Side-chain substitutions in a minibinder designed against 50S ribosomal protein L5

Target, 50S ribosomal protein L5 of Striga asiatica (possibly a single domain): MARRIIRGLQPEYDPLLEPTLFTIEFLHGGLMLHIPVKDYRGGYLDYFDGVDGEMFGLIELKDFIEQLGYNSDHVNAWHVHGISLQDGSHIIDSDQLAYKVMNLIPENRIVRIVLEHVHHGDNYSNLEPEL

Starting minibinder, 65 residues: GITYDSVMAILKRVALTEAERRRLAELDARIGSLSDEDFADYRRLARKRRNQEILEKLAAILRAQ

The predicted pose of the binder on its target:
Amino acid sequence: MARRIIRGLQPEYDPLLEPTLFTIEFLHGGLMLHIPVKDYRGGYLDYFDGVDGEMFGLIELKDFIEQLGYNSDHVNAWHVHGISLQDGSHIIDSDQLAYKVMNLIPENRIVRIVLEHVHHGDNYSNLEPEL
Amino acid sequence: GITYDSVMAILKRVALTEAERRRLAELDARIGSLSDEDFADYRRLARKRRNQEILEKLAAILRAQ
């Protein structure tokens, strides 16, 4: 599993030999809206290739988010399996929902995840403020 | 080597039963809130479905030859 360095080249995964491999396309650094419909404004695209759905869980997802430069505690990840966020998406907040991603790999093997940037609050008890 | 008939014989043995398909659909509807036991069952059935789909694809390739 590796963050894509060379733009414009997508791996092709053999449907018989590599049936559980996919690429994650992250849309991140933008603003997620929930009203009037779920939508995402702005942001950047980054790709992680060779992700194995049998090994993909919440720990792996959080590691990818941190590789993108975020504190994973300040980010909600949404799997977009419909045409749009509004048409079909769900938050990935458990190993079960991360595993479900593998059962929704589209034909082009690109799994879309958007990152909703949130804060737990700078003044939460028991935690030091983050800058 | 591997033949269409040999793949079809394996497929008949390992394909999901109707009860397993219904069970998998029921578990899928509750994903995110399954007990540990139910999630283990979900993973087993999901792998079984995936293996069936791989064999079906292989059979289609072999028949075309």
């Amino acid at each position: 599993m590796a963050r894509r360095i060379i733009r414009g080249l997508q791996p092709e995964y053999d449907p018989l030999l590599e049936p559980t491999l996919f690429t994650i396309e992250f849309l991140h650094g933008g603003l997620m809206l929930h009203i009037p419909v779920k939508d995402y404004r702005g942001g950047y695209l980054d790709y992680f290739d060779g992700v194995d759905g049998e090994m993909f869980g919440l720990i792996e997802l959080k590691d990818f988010i941190e590789q993108l430069g975020y504190n994973s505690d300040h980010v909600n990840a949404w799997h977009v399996h419909g045409i749009s966020l509004q048409d079909g998406s769900h938050i990935i907040d458990s190993d079960q929902l991360a595993y479900k991603v593998m059962n929704l790999i589209p034909e082009n093997r690109i799994v879309r995840i958007v990152l909703e940037h949130v804060h737990h609050g700078d003044n939460y008890s028991n935690l030091e403020p983050e800058l | 080597g591997i033949t269409y008939d040999s793949v079809m014989a394996i497929l008949k043995r390992v394909a999901l039963t109707e009860a397993e398909r219904r069970r998998l659909a029921e578990l899928d509807a509750r994903i995110g809130s399954l007990s540990d036991e139910d999630f283990a069952d979900y993973r087993r059935l999901a792998r079984k479905r995936r293996n069936q789909e791989i064999l079906e694809k292989l059979a289609a390739i072999l028949r075309a030859q």

The target site comprised a helix bearing Gln96, Tyr99, Lys100, Met102 and Asn103, with neighboring loops bearing Leu16, Pro19, Thr20 and Glu54. The starting binder met it through a loop (residues 31–34) and its third helix. Every structure and binding outcome described here was calculated, and none was measured. Each candidate was made from, and compared with, the template, meaning the best design up to that point. Substitutions always refer to the binder.

(1) Phe39His altered a helix 3 residue that lay against target Gln96 and Tyr99. The candidate was a far poorer predicted binder, and no reliable complex was obtained. Histidine is smaller and more polar than phenylalanine and probably covered this patch less well.

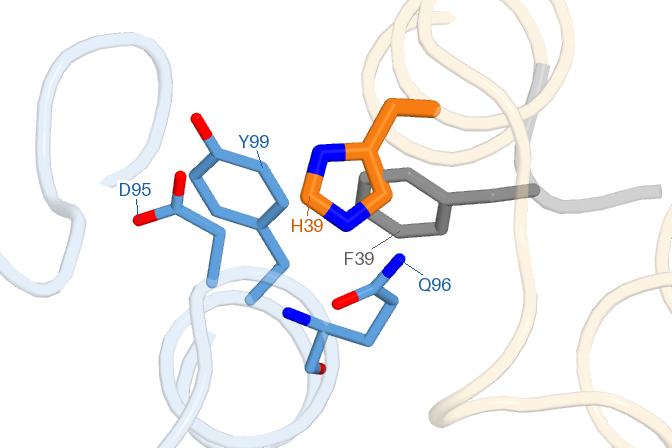
Phe39His near target Asp95, Gln96 and Tyr99, with the old side chain in gray, the new one in orange and target residues in blue. Each close-up shows one of several predicted models, with close polar atoms joined by dashes; only those that persist from model to model count as bonds in the text.

(2) Ser33Gly removed the side chain of a loop residue whose backbone hydrogen-bonded to target Gln96. The predicted effect was neutral, and the template was kept. Gly33 made the same bond, which required no side chain.

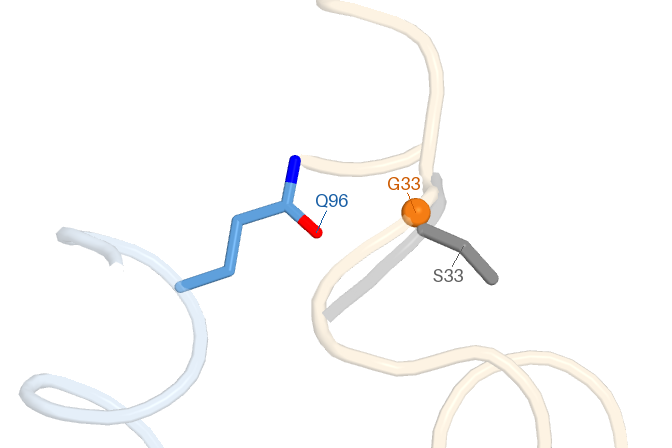
Ser33Gly near target Gln96.

(3) Leu34Phe was combined with Arg47Ala. Loop residue Leu34 had met target Gln96 through packing and a backbone hydrogen bond, while Arg47 in helix 3 had formed a salt bridge with target Glu54. The pair was strongly disfavored by the calculation and could not be placed with confidence. Either added bulk in the loop or loss of the charge pair could have been responsible.

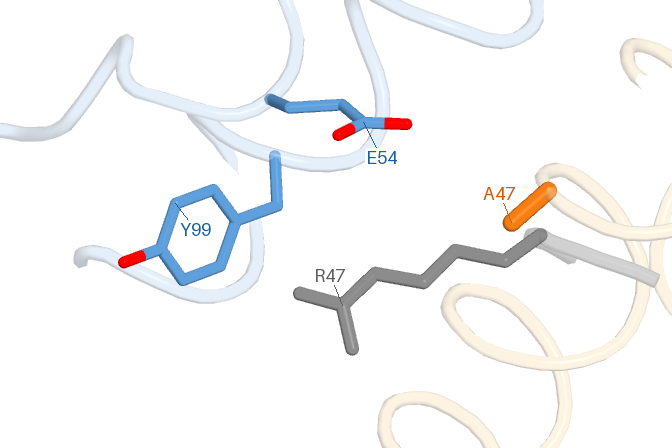
Arg47Ala near target Glu54 and Tyr99.

(4) Ile54Val and Lys57Tyr both lay in helix 3, where Ile54 rested on target Pro19 and Lys57 only grazed target Pro15. This candidate outperformed the template in silico and replaced it. Val54 contacted both Leu16 and Pro19, and Tyr57 lay against Pro15 and Leu16. Fuller coverage of this nonpolar target loop was the likely benefit, although neither substitution was tested alone.

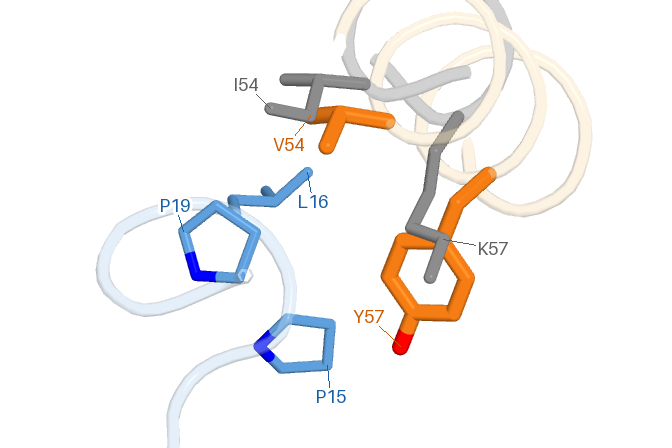
Ile54Val and Lys57Tyr near target Pro15, Leu16 and Pro19.

(5) Ile31Leu and Tyr57Phe changed a loop residue touching target Gln96 and Lys100 and a helix 3 residue touching target Pro15 and Leu16. The candidate scored level with the template and was not adopted. Both new side chains kept those contacts, suggesting that the tyrosine hydroxyl mattered little.

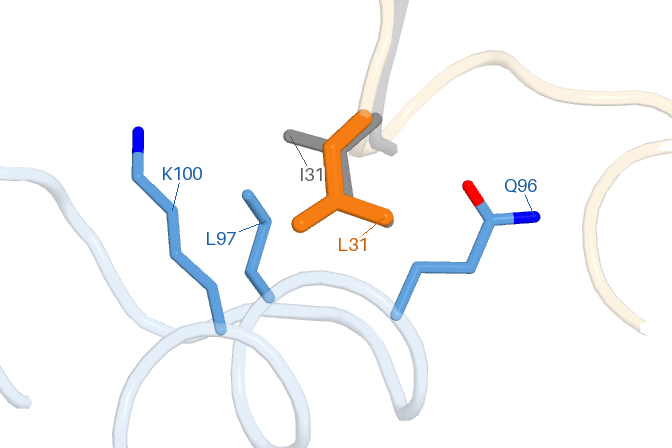
Ile31Leu near target Gln96, Leu97 and Lys100.

(6) Arg43Met and Arg47Asn replaced two helix 3 arginines, the first lying against target Tyr99 and the second paired with target Glu54. The predicted effect was strongly negative, with no dependable binding geometry. Methionine lacks the charged group that can stack on an aromatic ring, and asparagine cannot form a salt bridge, but the two losses could not be separated.

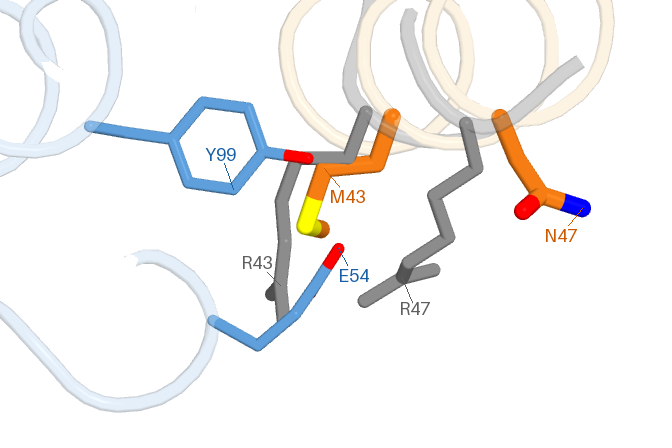
Arg43Met and Arg47Asn near target Glu54 and Tyr99, overlaid on the template pose.

(7) Ala46Val enlarged a helix 3 residue that scarcely reached target Tyr99 and Asn103. The result was a better predicted binder, which became the template. Val46 fitted against Tyr99, Met102 and Asn103, probably filling space that alanine had left empty. Binder Asp28 gained a hydrogen bond to Asn103, and binder Ile31 and Tyr42 gained packing with Leu97 and Asn103, respectively. Binder Arg50, however, lost its salt bridge to target Glu54 and its packing with Thr20 and Met102.

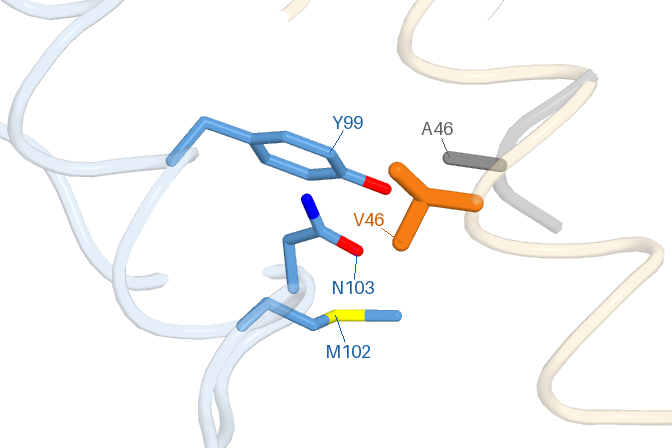
Ala46Val near target Tyr99, Met102 and Asn103.

(8) Ile31Val shortened the loop residue contacting target Gln96, Leu97 and Lys100, while Phe39Trp enlarged the helix 3 ring on target Gln96 and Tyr99. The candidate underperformed in silico. Both positions kept their partners, but binder Tyr42 no longer lay against Asn103. A subtle shift in fit was plausible, though it could not be assigned to either substitution.

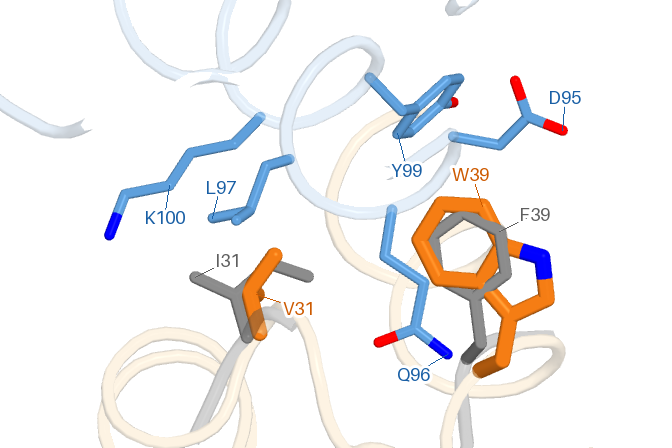
Ile31Val and Phe39Trp near target Gln96, Leu97, Tyr99 and Lys100.

(9) Leu58Ala truncated a helix 3 residue in contact with target Leu16. The calculation was indifferent to the change, and the template stood. Ala58 made only marginal contact, but binder Val54 and Tyr57 also covered Leu16 in the template and may have made the leucine redundant.

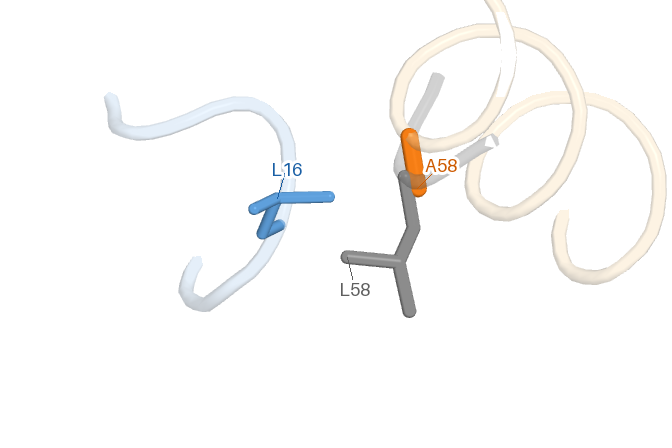
Leu58Ala near target Leu16.

(10) Gly32Asn, at a loop position whose backbone hydrogen-bonded to target Gln96, was paired with Arg43Met, at the helix 3 contact with target Tyr99. This candidate scored far below the template, and its placement on the target was uncertain. The loop may have needed glycine's small size or flexibility, although loss of the arginine was an equally possible cause.

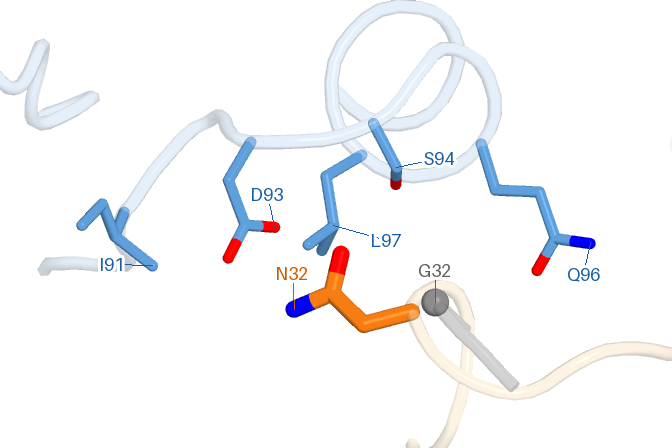
Gly32Asn near target Ser94, Gln96 and Leu97, overlaid on the template pose.

(11) Leu11Ile changed a helix 1 residue with no persistent target contact. It was accompanied by Arg50Ile in helix 3, where the arginine now touched target Pro19 and hydrogen-bonded to the backbone of target Met102. The pair was favored by the calculation, and both substitutions entered the template. Ile50 settled against Pro19, Thr20 and Met102, a largely nonpolar patch suited to a branched aliphatic side chain. Ile11 remained out of contact, so position 50 was the likelier source of the gain, though it was not isolated.

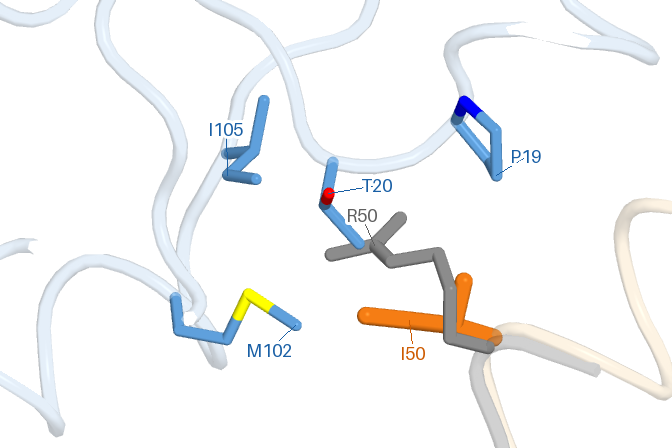
Arg50Ile near target Pro19, Thr20, Met102 and Ile105.

(12) Leu34Phe was introduced alone, at the loop residue that lay against target Gln96 and bonded to it through the backbone. The candidate underperformed by a wide margin in silico. Phe34 still touched Gln96, but the backbone hydrogen bonds from binder residues 32, 33 and 34 disappeared, as did the bond from binder Asp28 to target Asn103. The ring was probably too bulky for the loop to seat properly. This substitution may therefore have sufficed to explain candidate 3.

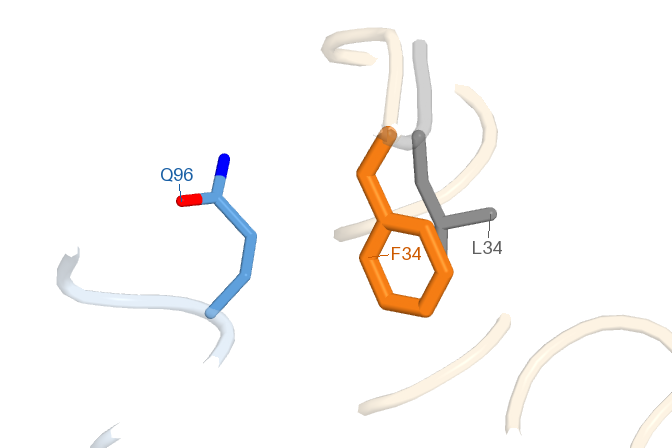
Leu34Phe near target Gln96.

(13) Ile50Phe and Val54Trp placed aromatic rings at two helix 3 positions, the first contacting target Pro19, Thr20 and Met102 and the second target Leu16 and Pro19. A much poorer predicted binder resulted. Phe50 kept its partners and also reached Ile105, while Trp54 left Pro19 but touched Leu16 and hydrogen-bonded to its backbone. These contacts did not account for the decline; crowding by one or both rings was a possibility.

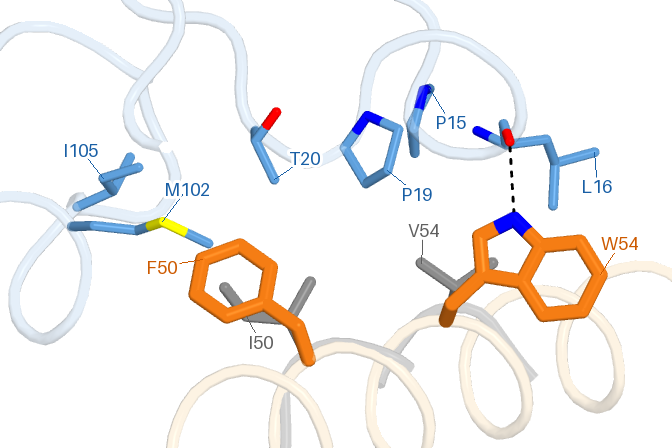
Ile50Phe and Val54Trp near target Leu16, Pro19, Thr20, Met102 and Ile105.

(14) Arg43Met, at the helix 3 contact with target Tyr99, was combined with Ile50Arg, which reverted the residue covering target Pro19, Thr20 and Met102. The calculation strongly disfavored this candidate. Met43 still lay on Tyr99, whereas Arg50 offered only a hydrogen bond to the Met102 backbone. Lost nonpolar packing probably contributed, but Arg43Met had now appeared in three heavily disfavored candidates and may have carried its own cost.

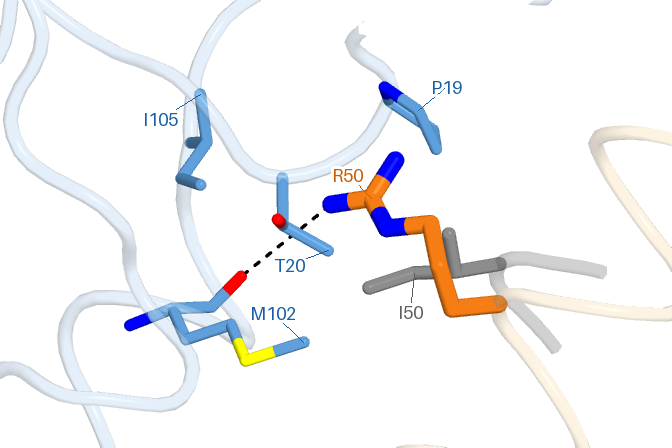
Ile50Arg near target Pro19, Thr20, Met102 and Ile105.

(15) Gln52Glu added a negative charge at a helix 3 position with no lasting target contact. The predicted effect was negligible, and the substitution was not retained. Glu52 likewise stayed clear of the target, which probably explained the tolerance.

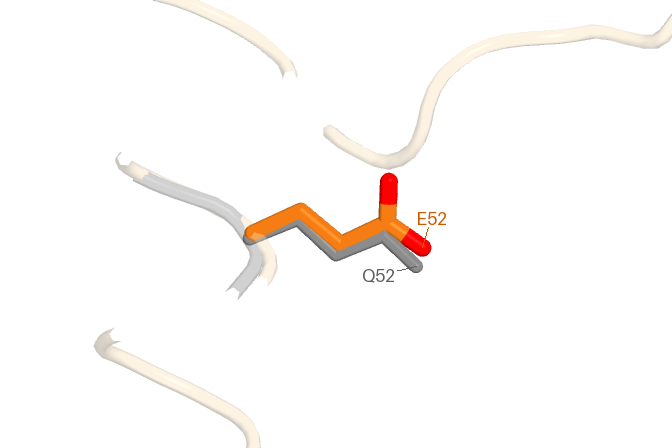
Gln52Glu, with no target residue close enough to be drawn.

(16) Asp28Glu lengthened a helix 2 residue that formed a salt bridge with target Lys100 and a hydrogen bond with target Asn103. The candidate scored below the template. Glu28 preserved both interactions and added packing against Lys100, but binder Tyr42 lost its packing with Asn103. The extra methylene may have disturbed the fit around that asparagine.

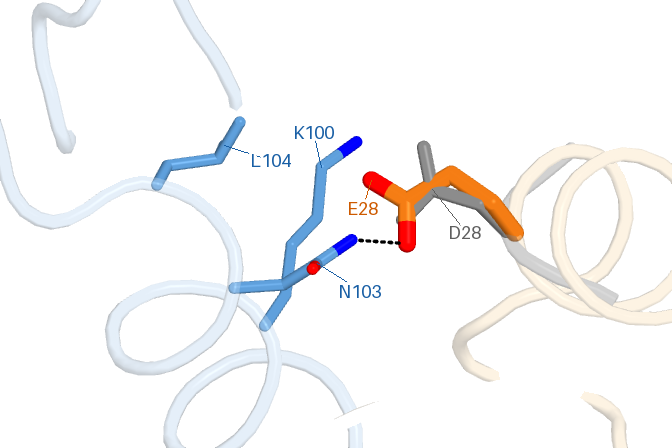
Asp28Glu near target Lys100, Asn103 and Leu104.

(17) Leu34Ala trimmed the loop residue on target Gln96, and Tyr57Phe removed the hydroxyl from the helix 3 ring on target Pro15 and Leu16. The candidate performed on a par with the template in silico and was not carried forward. Phe57 kept its contacts. Ala34 hardly reached Gln96 and the loop's backbone bonds to it were lost, but binder Asp28 gained a backbone hydrogen bond to Lys100 and binder Tyr42 gained packing with it. These gains may have compensated, and loss of the loop bonds alone seemed insufficient to explain candidate 12.

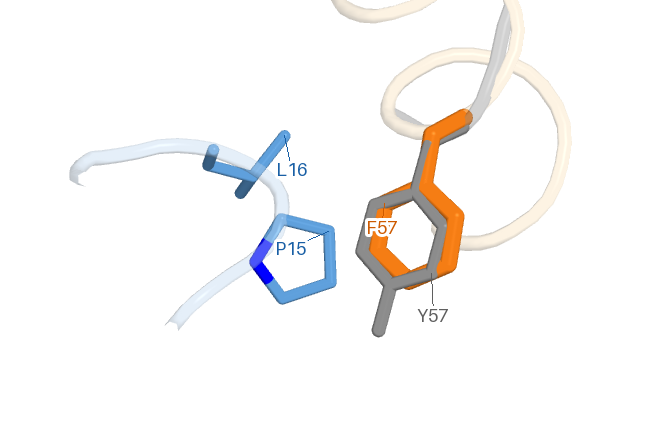
Tyr57Phe near target Pro15 and Leu16.

(18) Gly32Ala added a methyl group where the loop backbone bonded to target Gln96, and Arg43Glu reversed the charge of the helix 3 residue on target Tyr99. The predicted effect was large and negative, and no trustworthy complex emerged. Alanine may have strained the loop, or glutamate may have been ill-suited to the tyrosine ring and the acidic residues nearby.

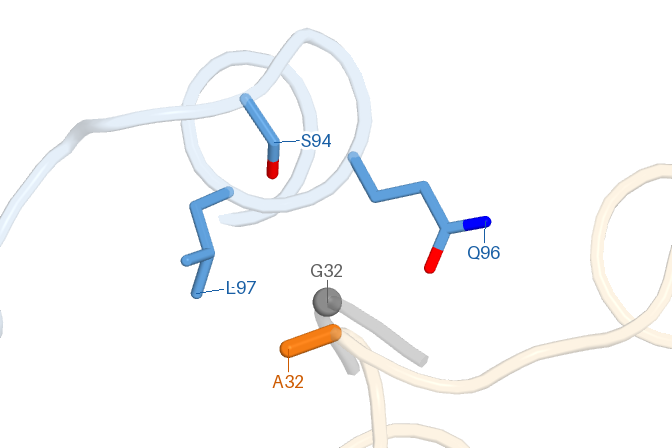
Gly32Ala near target Ser94, Gln96 and Leu97, overlaid on the template pose.

The best design overall was candidate 11, which carried Leu11Ile, Ala46Val, Arg50Ile, Ile54Val and Lys57Tyr. It was a far better predicted binder than the starting design, and its interface was modelled with confidence.

Final sequence: GITYDSVMAIIKRVALTEAERRRLAELDARIGSLSDEDFADYRRLVRKRINQEVLEYLAAILRAQ

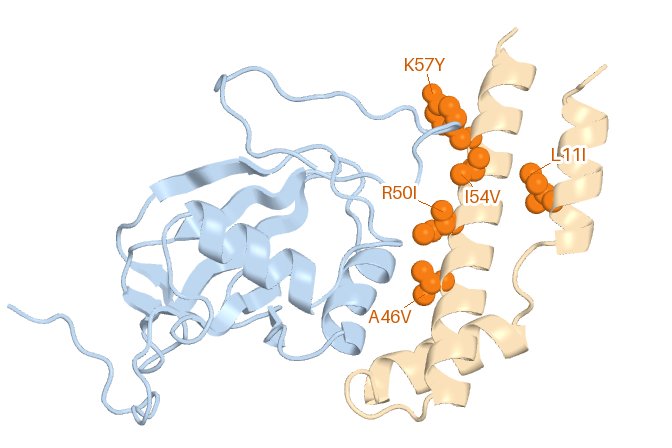
The final complex, with the target in pale blue, the binder in pale orange and side chains that differ from the start as orange spheres.

Against this target, the predictions favored a continuous nonpolar face along binder helix 3. It consisted of Phe39 on target Gln96 and Tyr99, followed by compact branched side chains: Val46 on Tyr99, Met102 and Asn103, Ile50 on Pro19, Thr20 and Met102, and Val54 on Leu16 and Pro19. Either tyrosine or phenylalanine served at position 57 against Pro15 and Leu16.

Polar contacts bordered this face. Aspartate was preferred to glutamate at binder position 28, opposite target Lys100 and Asn103. Binder Tyr42 and Arg49 also hydrogen-bonded to Asn103 but were never varied. The calculations supported keeping binder Gly32 beside Gln96, Arg43 on Tyr99 and Arg47 paired with target Glu54, although each was changed only alongside another residue. Binder positions 33, 52 and 58 tolerated the substitutions tried, and position 34 accepted a smaller side chain in one paired test. The clearest features to avoid, according to the predictions, were histidine at 39, phenylalanine at 34, and large aromatic rings at 50 and 54 together.